# Minibinder design against a TlpA family protein disulfide reductase

Target, a TlpA family protein disulfide reductase from Pseudomonadota: MRQLRFIINLKKPYLFPVSLCLLLTSMTSLADISKAPAIHLPAIEGEVDLVQLQDKLVYLDFWASWCDPCRDSFPWMAEMKEKYGSDGLEVVAVNLDKERTLADKFLDTMKVNFVVAFDASGESAEKYKLRGMPGSYLIGRDGNIQASNLGFNDRDKAKLEAALKVLLQQQ

Starting binder: SFEGIVVEQFLSVIKPKSYEAEVRPRGKRVDVYFHLRYADGEEAENVALFDPAERRLLDVQLLRHIPAPQ

Here is the predicted structure of the unmutated complex.
């Protein structure tokens, strides 16, 4: 009795073309290839100009004093600046209150180690097509919007930190 | 009014072309529902959450987004 034995190795042929395609497609879709609209605004000290931050990964955040979730995002933004500032992260929080005193009251309750700018006109938010608050944009060193996020909750913290770490490694 | 506060503090920033609003009491809170239409045909539904005792806007959440027509 002759036994013909094919040893079928369970070699997973997975080549991950689906994963690779999804990653490439996701990066292309997420990175809506568009130049970030200009920012040139008064800040707590002096002015902020996005052109002068082109060597940095910029986390751009839009906020207002009435925004309760913004009270959660501010400590997290301060932590991100602390952890990644020396790696080339810049954090810019643009206030949209009509009255500066409302923004100042909010800021008095916060520890802020990042740039805070002011735009009572709302023109910057309109140019970014802001649709809610807080809204945030990761702007790569190439000046393009690489990612955006609307709202802020505990799931956003991990997702956004992972995204900015990846983008910081892309020098 | 609660609607007027949202118009002044939020809609003045995001600048929809038009809107419709409905005020709904929600126990200790007041919610104002907005249907927003943008110039490019994009639409959104938002809810603004209020503390009625302080007449203070607490949050504006996106409920639905309808992308611009092709």
């Amino acid at each position: 009795m002759r036994q013909l034995r094919f040893i079928i190795n369970l070699k997973k042929p997975y080549l991950f073309p689906v994963s690779l395609c999804l990653l490439l497609t996701s990066m292309t879709s997420l990175a809506d290839i568009s130049k970030a609209p200009a920012i040139h605004l008064p800040a707590i000290e002096g002015e902020v100009d996005l052109v002068q931050l082109q060597d940095k990964l910029v986390y751009l955040d839009f906020w207002a004093s009435w925004c309760d979730p913004c009270r959660d995002s501010f400590p997290w933004m301060a932590e991100m600046k602390e952890k990644y500032g020396s790696d080339g992260l810049e954090v810019v929080a643009v206030n949209l209150d009509k009255e500066r005193t409302l923004a100042d009251k909010f800021l008095d309750t916060m520890k802020v180690n990042f740039v805070v700018a002011f735009d009572a006109s709302g023109e910057s938010a309109e140019k970014y097509k802001l649709r809610g608050m807080p809204g945030s944009y990761l702007i790569g060193r190439d000046g393009n919007i690489q990612a955006s996020n609307l709202g802020f909750n505990d799931r956003d913290k991990a997702k956004l930190e992972a995204a900015l770490k990846v983008l910081l490694q892309q020098q | 009014s609660f609607e007027g506060i949202v118009v002044e503090q939020f809609l003045s920033v995001i600048k929809p072309k038009s809107y419709e609003a409905e005020v709904r009491p929600r126990g200790k809170r007041v919610d104002v529902y907005f249907h927003l239409r943008y110039a490019d045909g994009e639409e959104a539904e938002n809810v603004a959450l209020f503390d009625p005792a302080e007449r203070r806007l607490l949050d504006v959440q996106l409920l639905r987004h309808i992308p611009a027509p092709q």

Nothing here was measured: all structures and effects on binding come from computational prediction.

1. S12P+L58S. The binder's S12, in helix 1, grazes target K98, while L58, in strand 4, makes a backbone hydrogen bond with target D68. Computed binding goes down, and the variant is dropped. The model cannot place it reliably. Proline may disturb the helix and serine may support the strand less well, but the two effects cannot be separated.

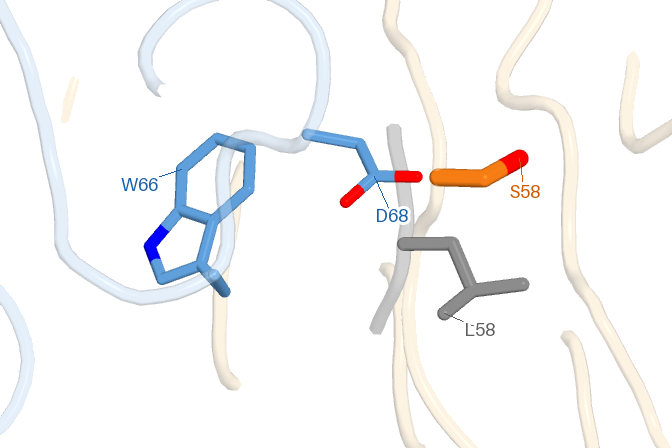
L58S near target W66 and D68, with the old side chain gray, the new one orange and target residues blue. Only one of the repeated predictions is pictured each time, with dashes for its possible hydrogen bonds; a bond that most other predictions lack is treated as absent in the text.

2. L62I. In strand 4, L62 makes only glancing contact with target L150. Predicted affinity stays about level, so the parent sequence is kept. The pose moves and isoleucine packs against L150, apparently an even trade between similar hydrophobic side chains.

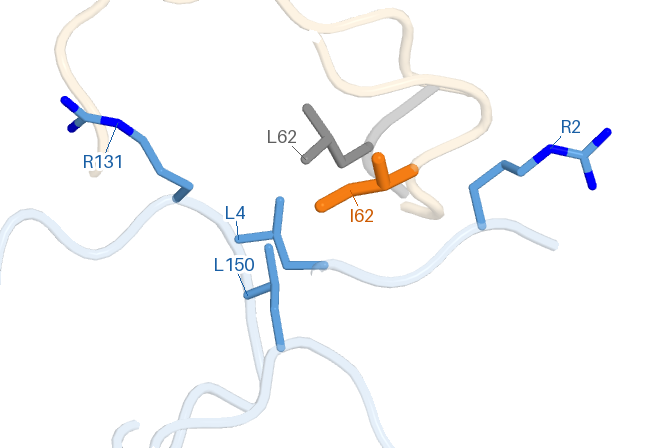
L62I with target R2, L4, R131 and L150.

3. Y38Q. Y38, in strand 2, lies against target R131. The predicted effect is negative, and tyrosine stays. Glutamine still reaches R131, but the binder shifts and V60 loses target W66, among other rearrangements. An aromatic ring probably offers arginine a better surface than a flexible amide does.

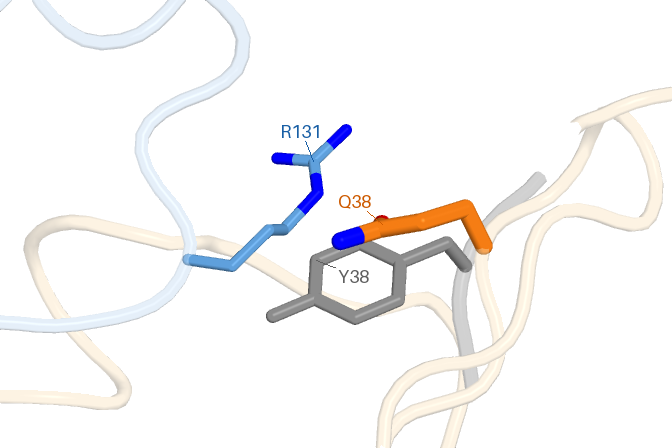
Y38Q beside target R131.

4. K15S. The loop residue K15 packs against target E126 and forms a salt bridge with it. Predicted affinity falls, and the swap is discarded. No trustworthy pose emerges. Serine is short and uncharged, so it likely gives up both the packing and the attraction to this acidic site.

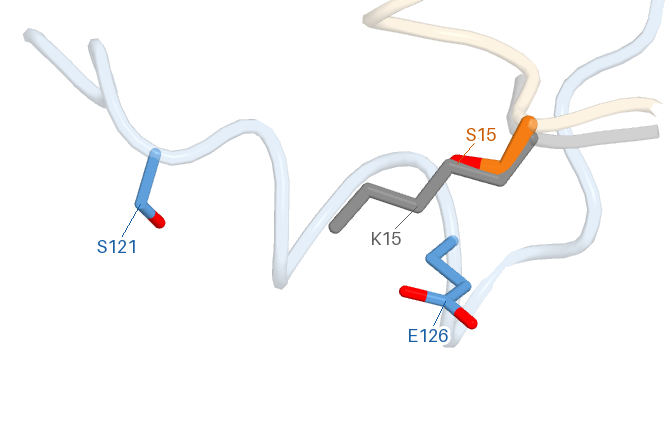
K15S with target S121 and E126.

5. L57V. L57, in strand 4, rests on target W66. Computed binding is essentially unchanged, and the parent sequence stands. In a shifted pose, valine packs on target P69 and hydrogen-bonds to the backbone of D68. Helix 1 gains contacts with target W66 and M133, while V60 loses W66, so gains and losses may cancel.

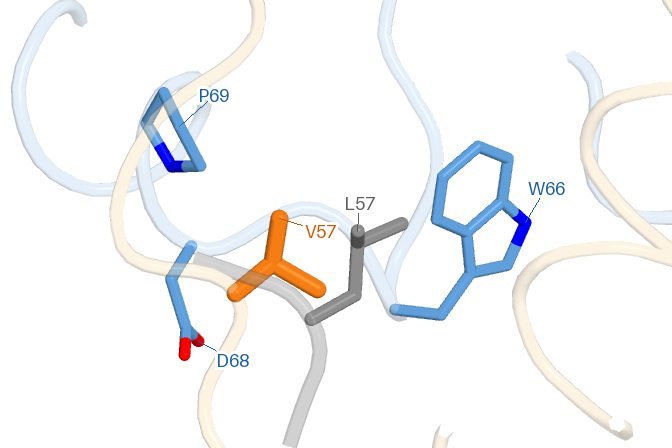
L57V with target W66, D68 and P69, the old binder superimposed on the new pose.

6. D59Q. Also in strand 4, D59 packs against target P69. Computed binding goes up, and this variant becomes the parent sequence. Glutamine keeps the P69 contact, and the binder settles so that V60 forms a backbone hydrogen bond with target M133. Removing a negative charge near the target's acidic D68 may help the strand seat itself.

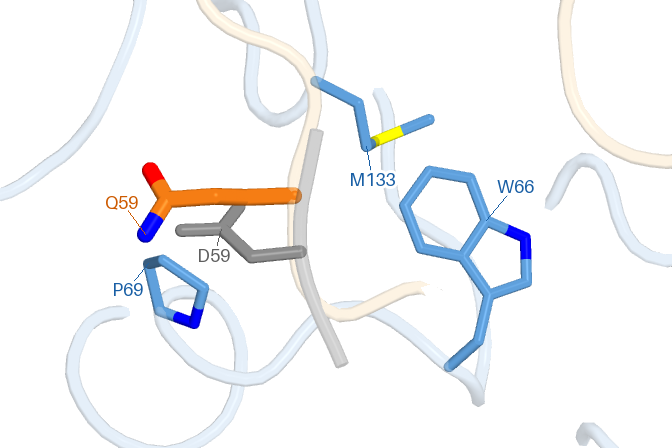
D59Q with target W66, P69 and M133.

7. Y38I. The ring of Y38 packs on target R131. Predicted affinity falls sharply, and the swap is not kept. Isoleucine also touches R131, while the binder's I14 trades target L130 for R131. These small changes hardly explain the size of the drop, but together with Y38Q they suggest that a flat ring matters more than hydrophobicity alone.

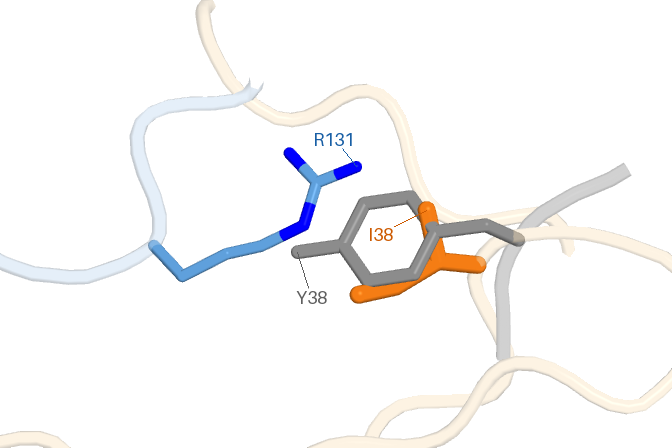
Y38I beside target R131.

8. L58G. In the parent sequence, L58 both packs on target D68 and shares a backbone hydrogen bond with it. The predicted effect is strongly negative, so leucine remains. Glycine only brushes target P69 and M133, and in the altered pose the D68 hydrogen bond passes to L57. Losing the side chain probably costs packing and loosens the strand.

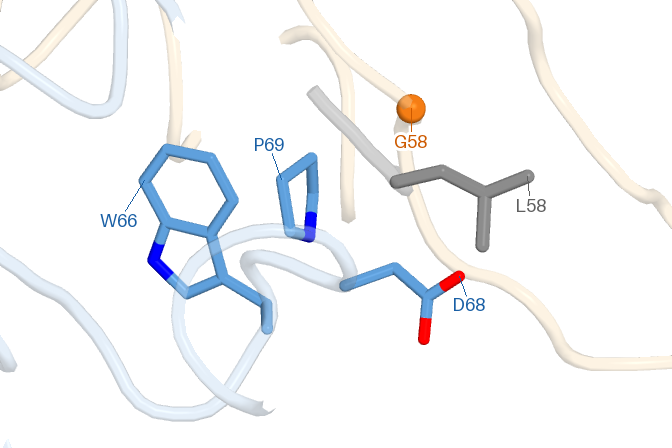
L58G with target W66, D68 and P69.

9. Q59R. Q59 sits against target P69. Computed binding goes far down, and the parent sequence is retained. Arginine forms a salt bridge with target D68, but the pose changes: Q9 loses target W66, and F10 loses G132 and M133. The new ion pair seems to come at the expense of helix 1 packing.

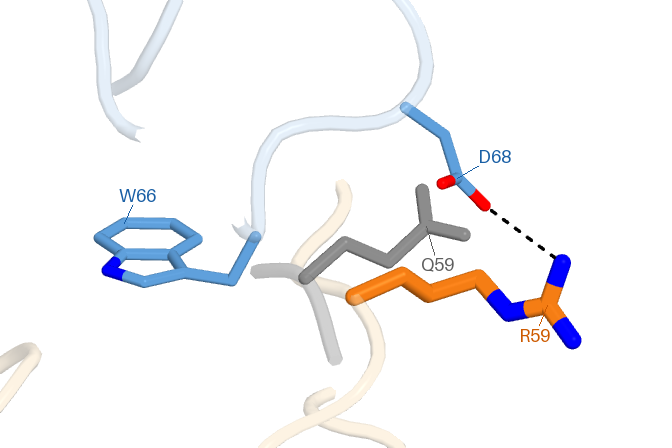
Q59R with target W66 and D68, the old binder superimposed on the new pose.

10. N46D. From strand 3, N46 hydrogen-bonds to the backbone of target R131. Predicted affinity falls steeply, and the variant is set aside. Its placement on the target is uncertain. Aspartate has nearly the same shape as asparagine, so a negative charge close to the target backbone is the likely problem.

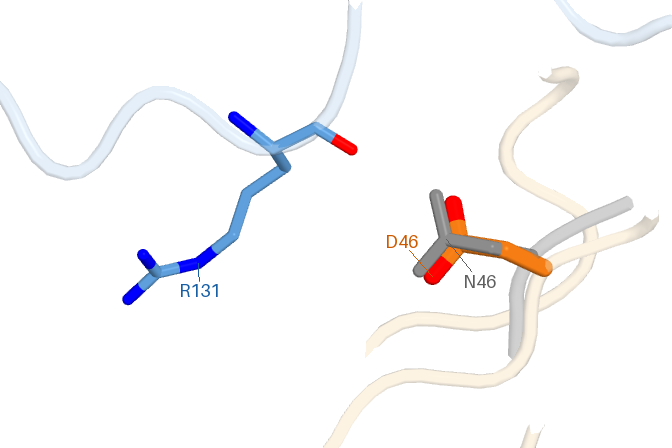
N46D near target R131.

11. Q59K. This swap replaces the glutamine that packs on target P69. The predicted effect is large and negative, and glutamine stays. The model finds no convincing pose. With aspartate, arginine and lysine all behind glutamine, the position appears to prefer an uncharged side chain, despite the nearby target D68.

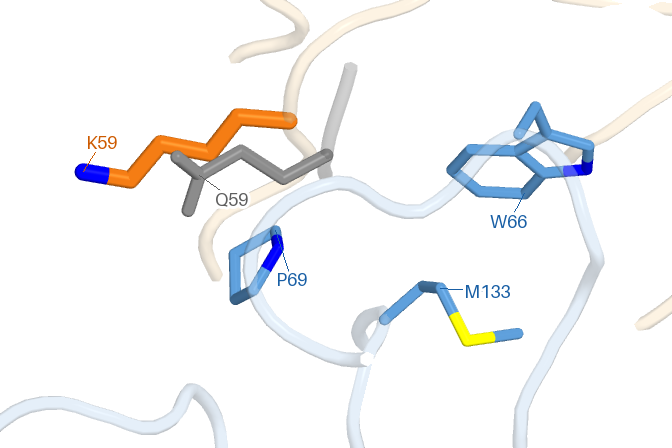
Q59K with target W66, P69 and M133, the variant superimposed on the earlier design's pose.

12. E42L. In strand 3, E42 forms a salt bridge with target R131. Computed binding goes down by a wide margin, so E42 is kept. No dependable pose is obtained. Leucine cannot balance the arginine's charge, which suggests that the ion pair helps hold this side of the interface.

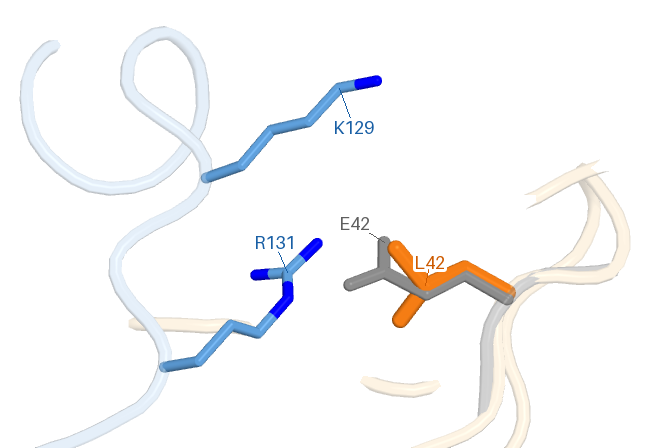
E42L with target K129 and R131, the variant superimposed on the earlier design's pose.

13. Q9N+Y38F. Q9, in helix 1, packs on target W66, and Y38 packs on target R131. Predicted affinity rises, and both swaps enter the parent sequence. Asparagine and phenylalanine keep those same partners, so the contacts do not explain the gain, and neither swap can be credited alone. The result does fit the idea that position 38 needs the ring but can spare the hydroxyl.

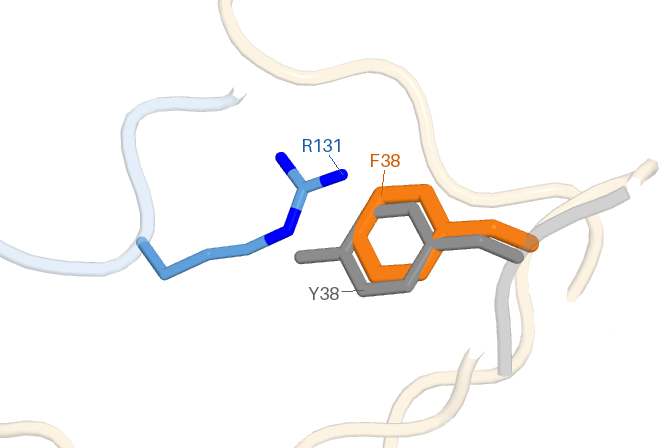
Y38F beside target R131.

14. N46I. The side chain of N46 donates or accepts a hydrogen bond at the backbone of target R131. The predicted effect is positive, and the swap is carried forward. Isoleucine only skims R131. As the pose adjusts, F10 and V13 gain target W66 and V13 gains M133, while F10 loses R131 and M133 and I14 loses L130. The hydrogen bond is evidently dispensable, and better seating of helix 1 on W66 may account for the gain.

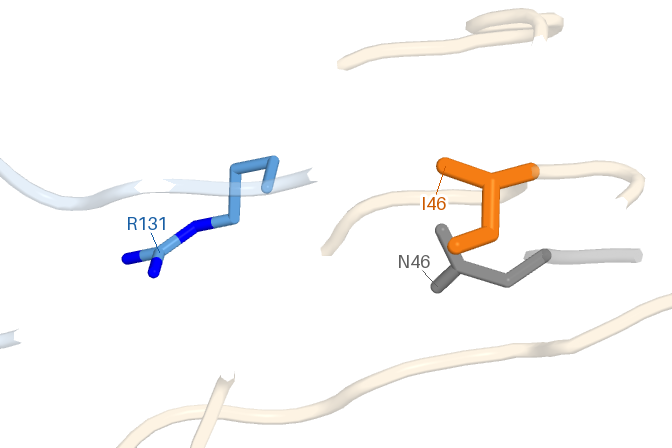
N46I near target R131.

15. V13L. V13, in helix 1, packs against target W66, L96 and M133. Computed binding goes down heavily, and the parent sequence is kept. Leucine holds W66 and L96 but loses M133. K15 gains a salt bridge with target E126 yet loses its packing on G122 and E126, and R56 comes off W66. The larger side chain probably fits this hydrophobic patch poorly and disturbs the contacts around it.

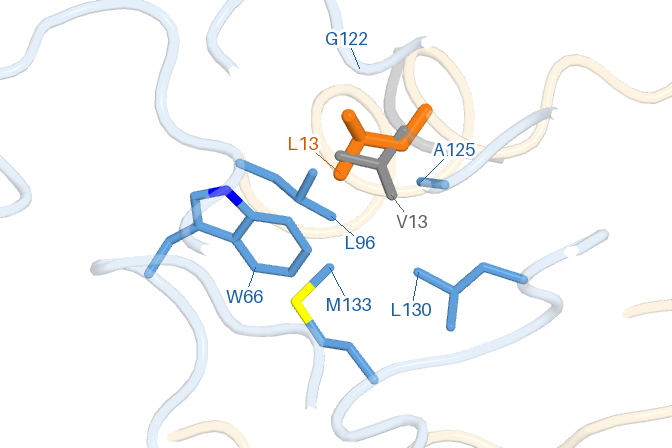
V13L with target W66, L96, G122, A125, L130 and M133.

The best design is variant 14, which carries Q9N+Y38F+N46I+D59Q. Its predicted affinity is far above that of the starting binder, and its interface is modelled with confidence.

Final binder: SFEGIVVENFLSVIKPKSYEAEVRPRGKRVDVYFHLRFADGEEAEIVALFDPAERRLLQVQLLRHIPAPQ

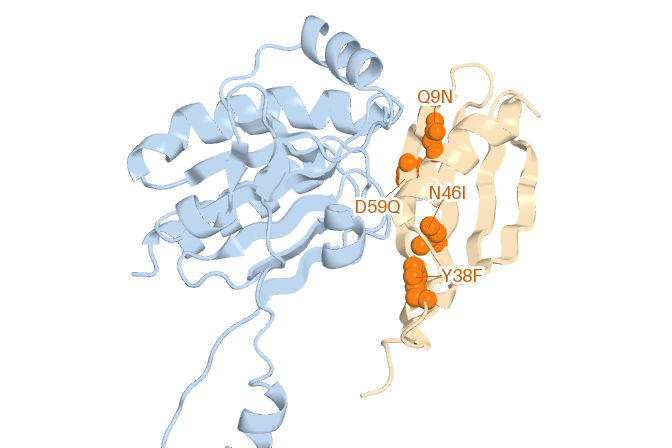
The final complex, with the target pale blue, the binder pale orange and side chains that differ from the start as orange spheres.

The predictions favor a binder that surrounds target W66, here with V6, N9, F10 and V13 from helix 1 and R56 and L57 from strand 4. Position 13, which also meets target L96 and M133, does better with compact valine than with leucine. Along strand 4, L57 makes backbone hydrogen bonds with target W66 and D68, R56 pairs with D68, and V60 covers G132 and L150. The favored residues on this strand include leucine at 58 and neutral glutamine at 59, while 57 and 62 tolerated similar hydrophobic side chains in the starting binder.

Around target R131, the model prefers an aromatic ring at binder position 38, an acid at 42 and isoleucine at 46, with I14 adding packing. At the edge, K15 lies against target G122 and E126, and D40 pairs with target K129, though position 40 was never varied.

The swaps to avoid, by these predictions, are a charge at 59, aspartate at 46, glycine at 58, a larger side chain at 13, and loss of the ring at 38, the acid at 42 or the lysine at 15. A new salt bridge does not appear to repay lost packing around target W66 and M133.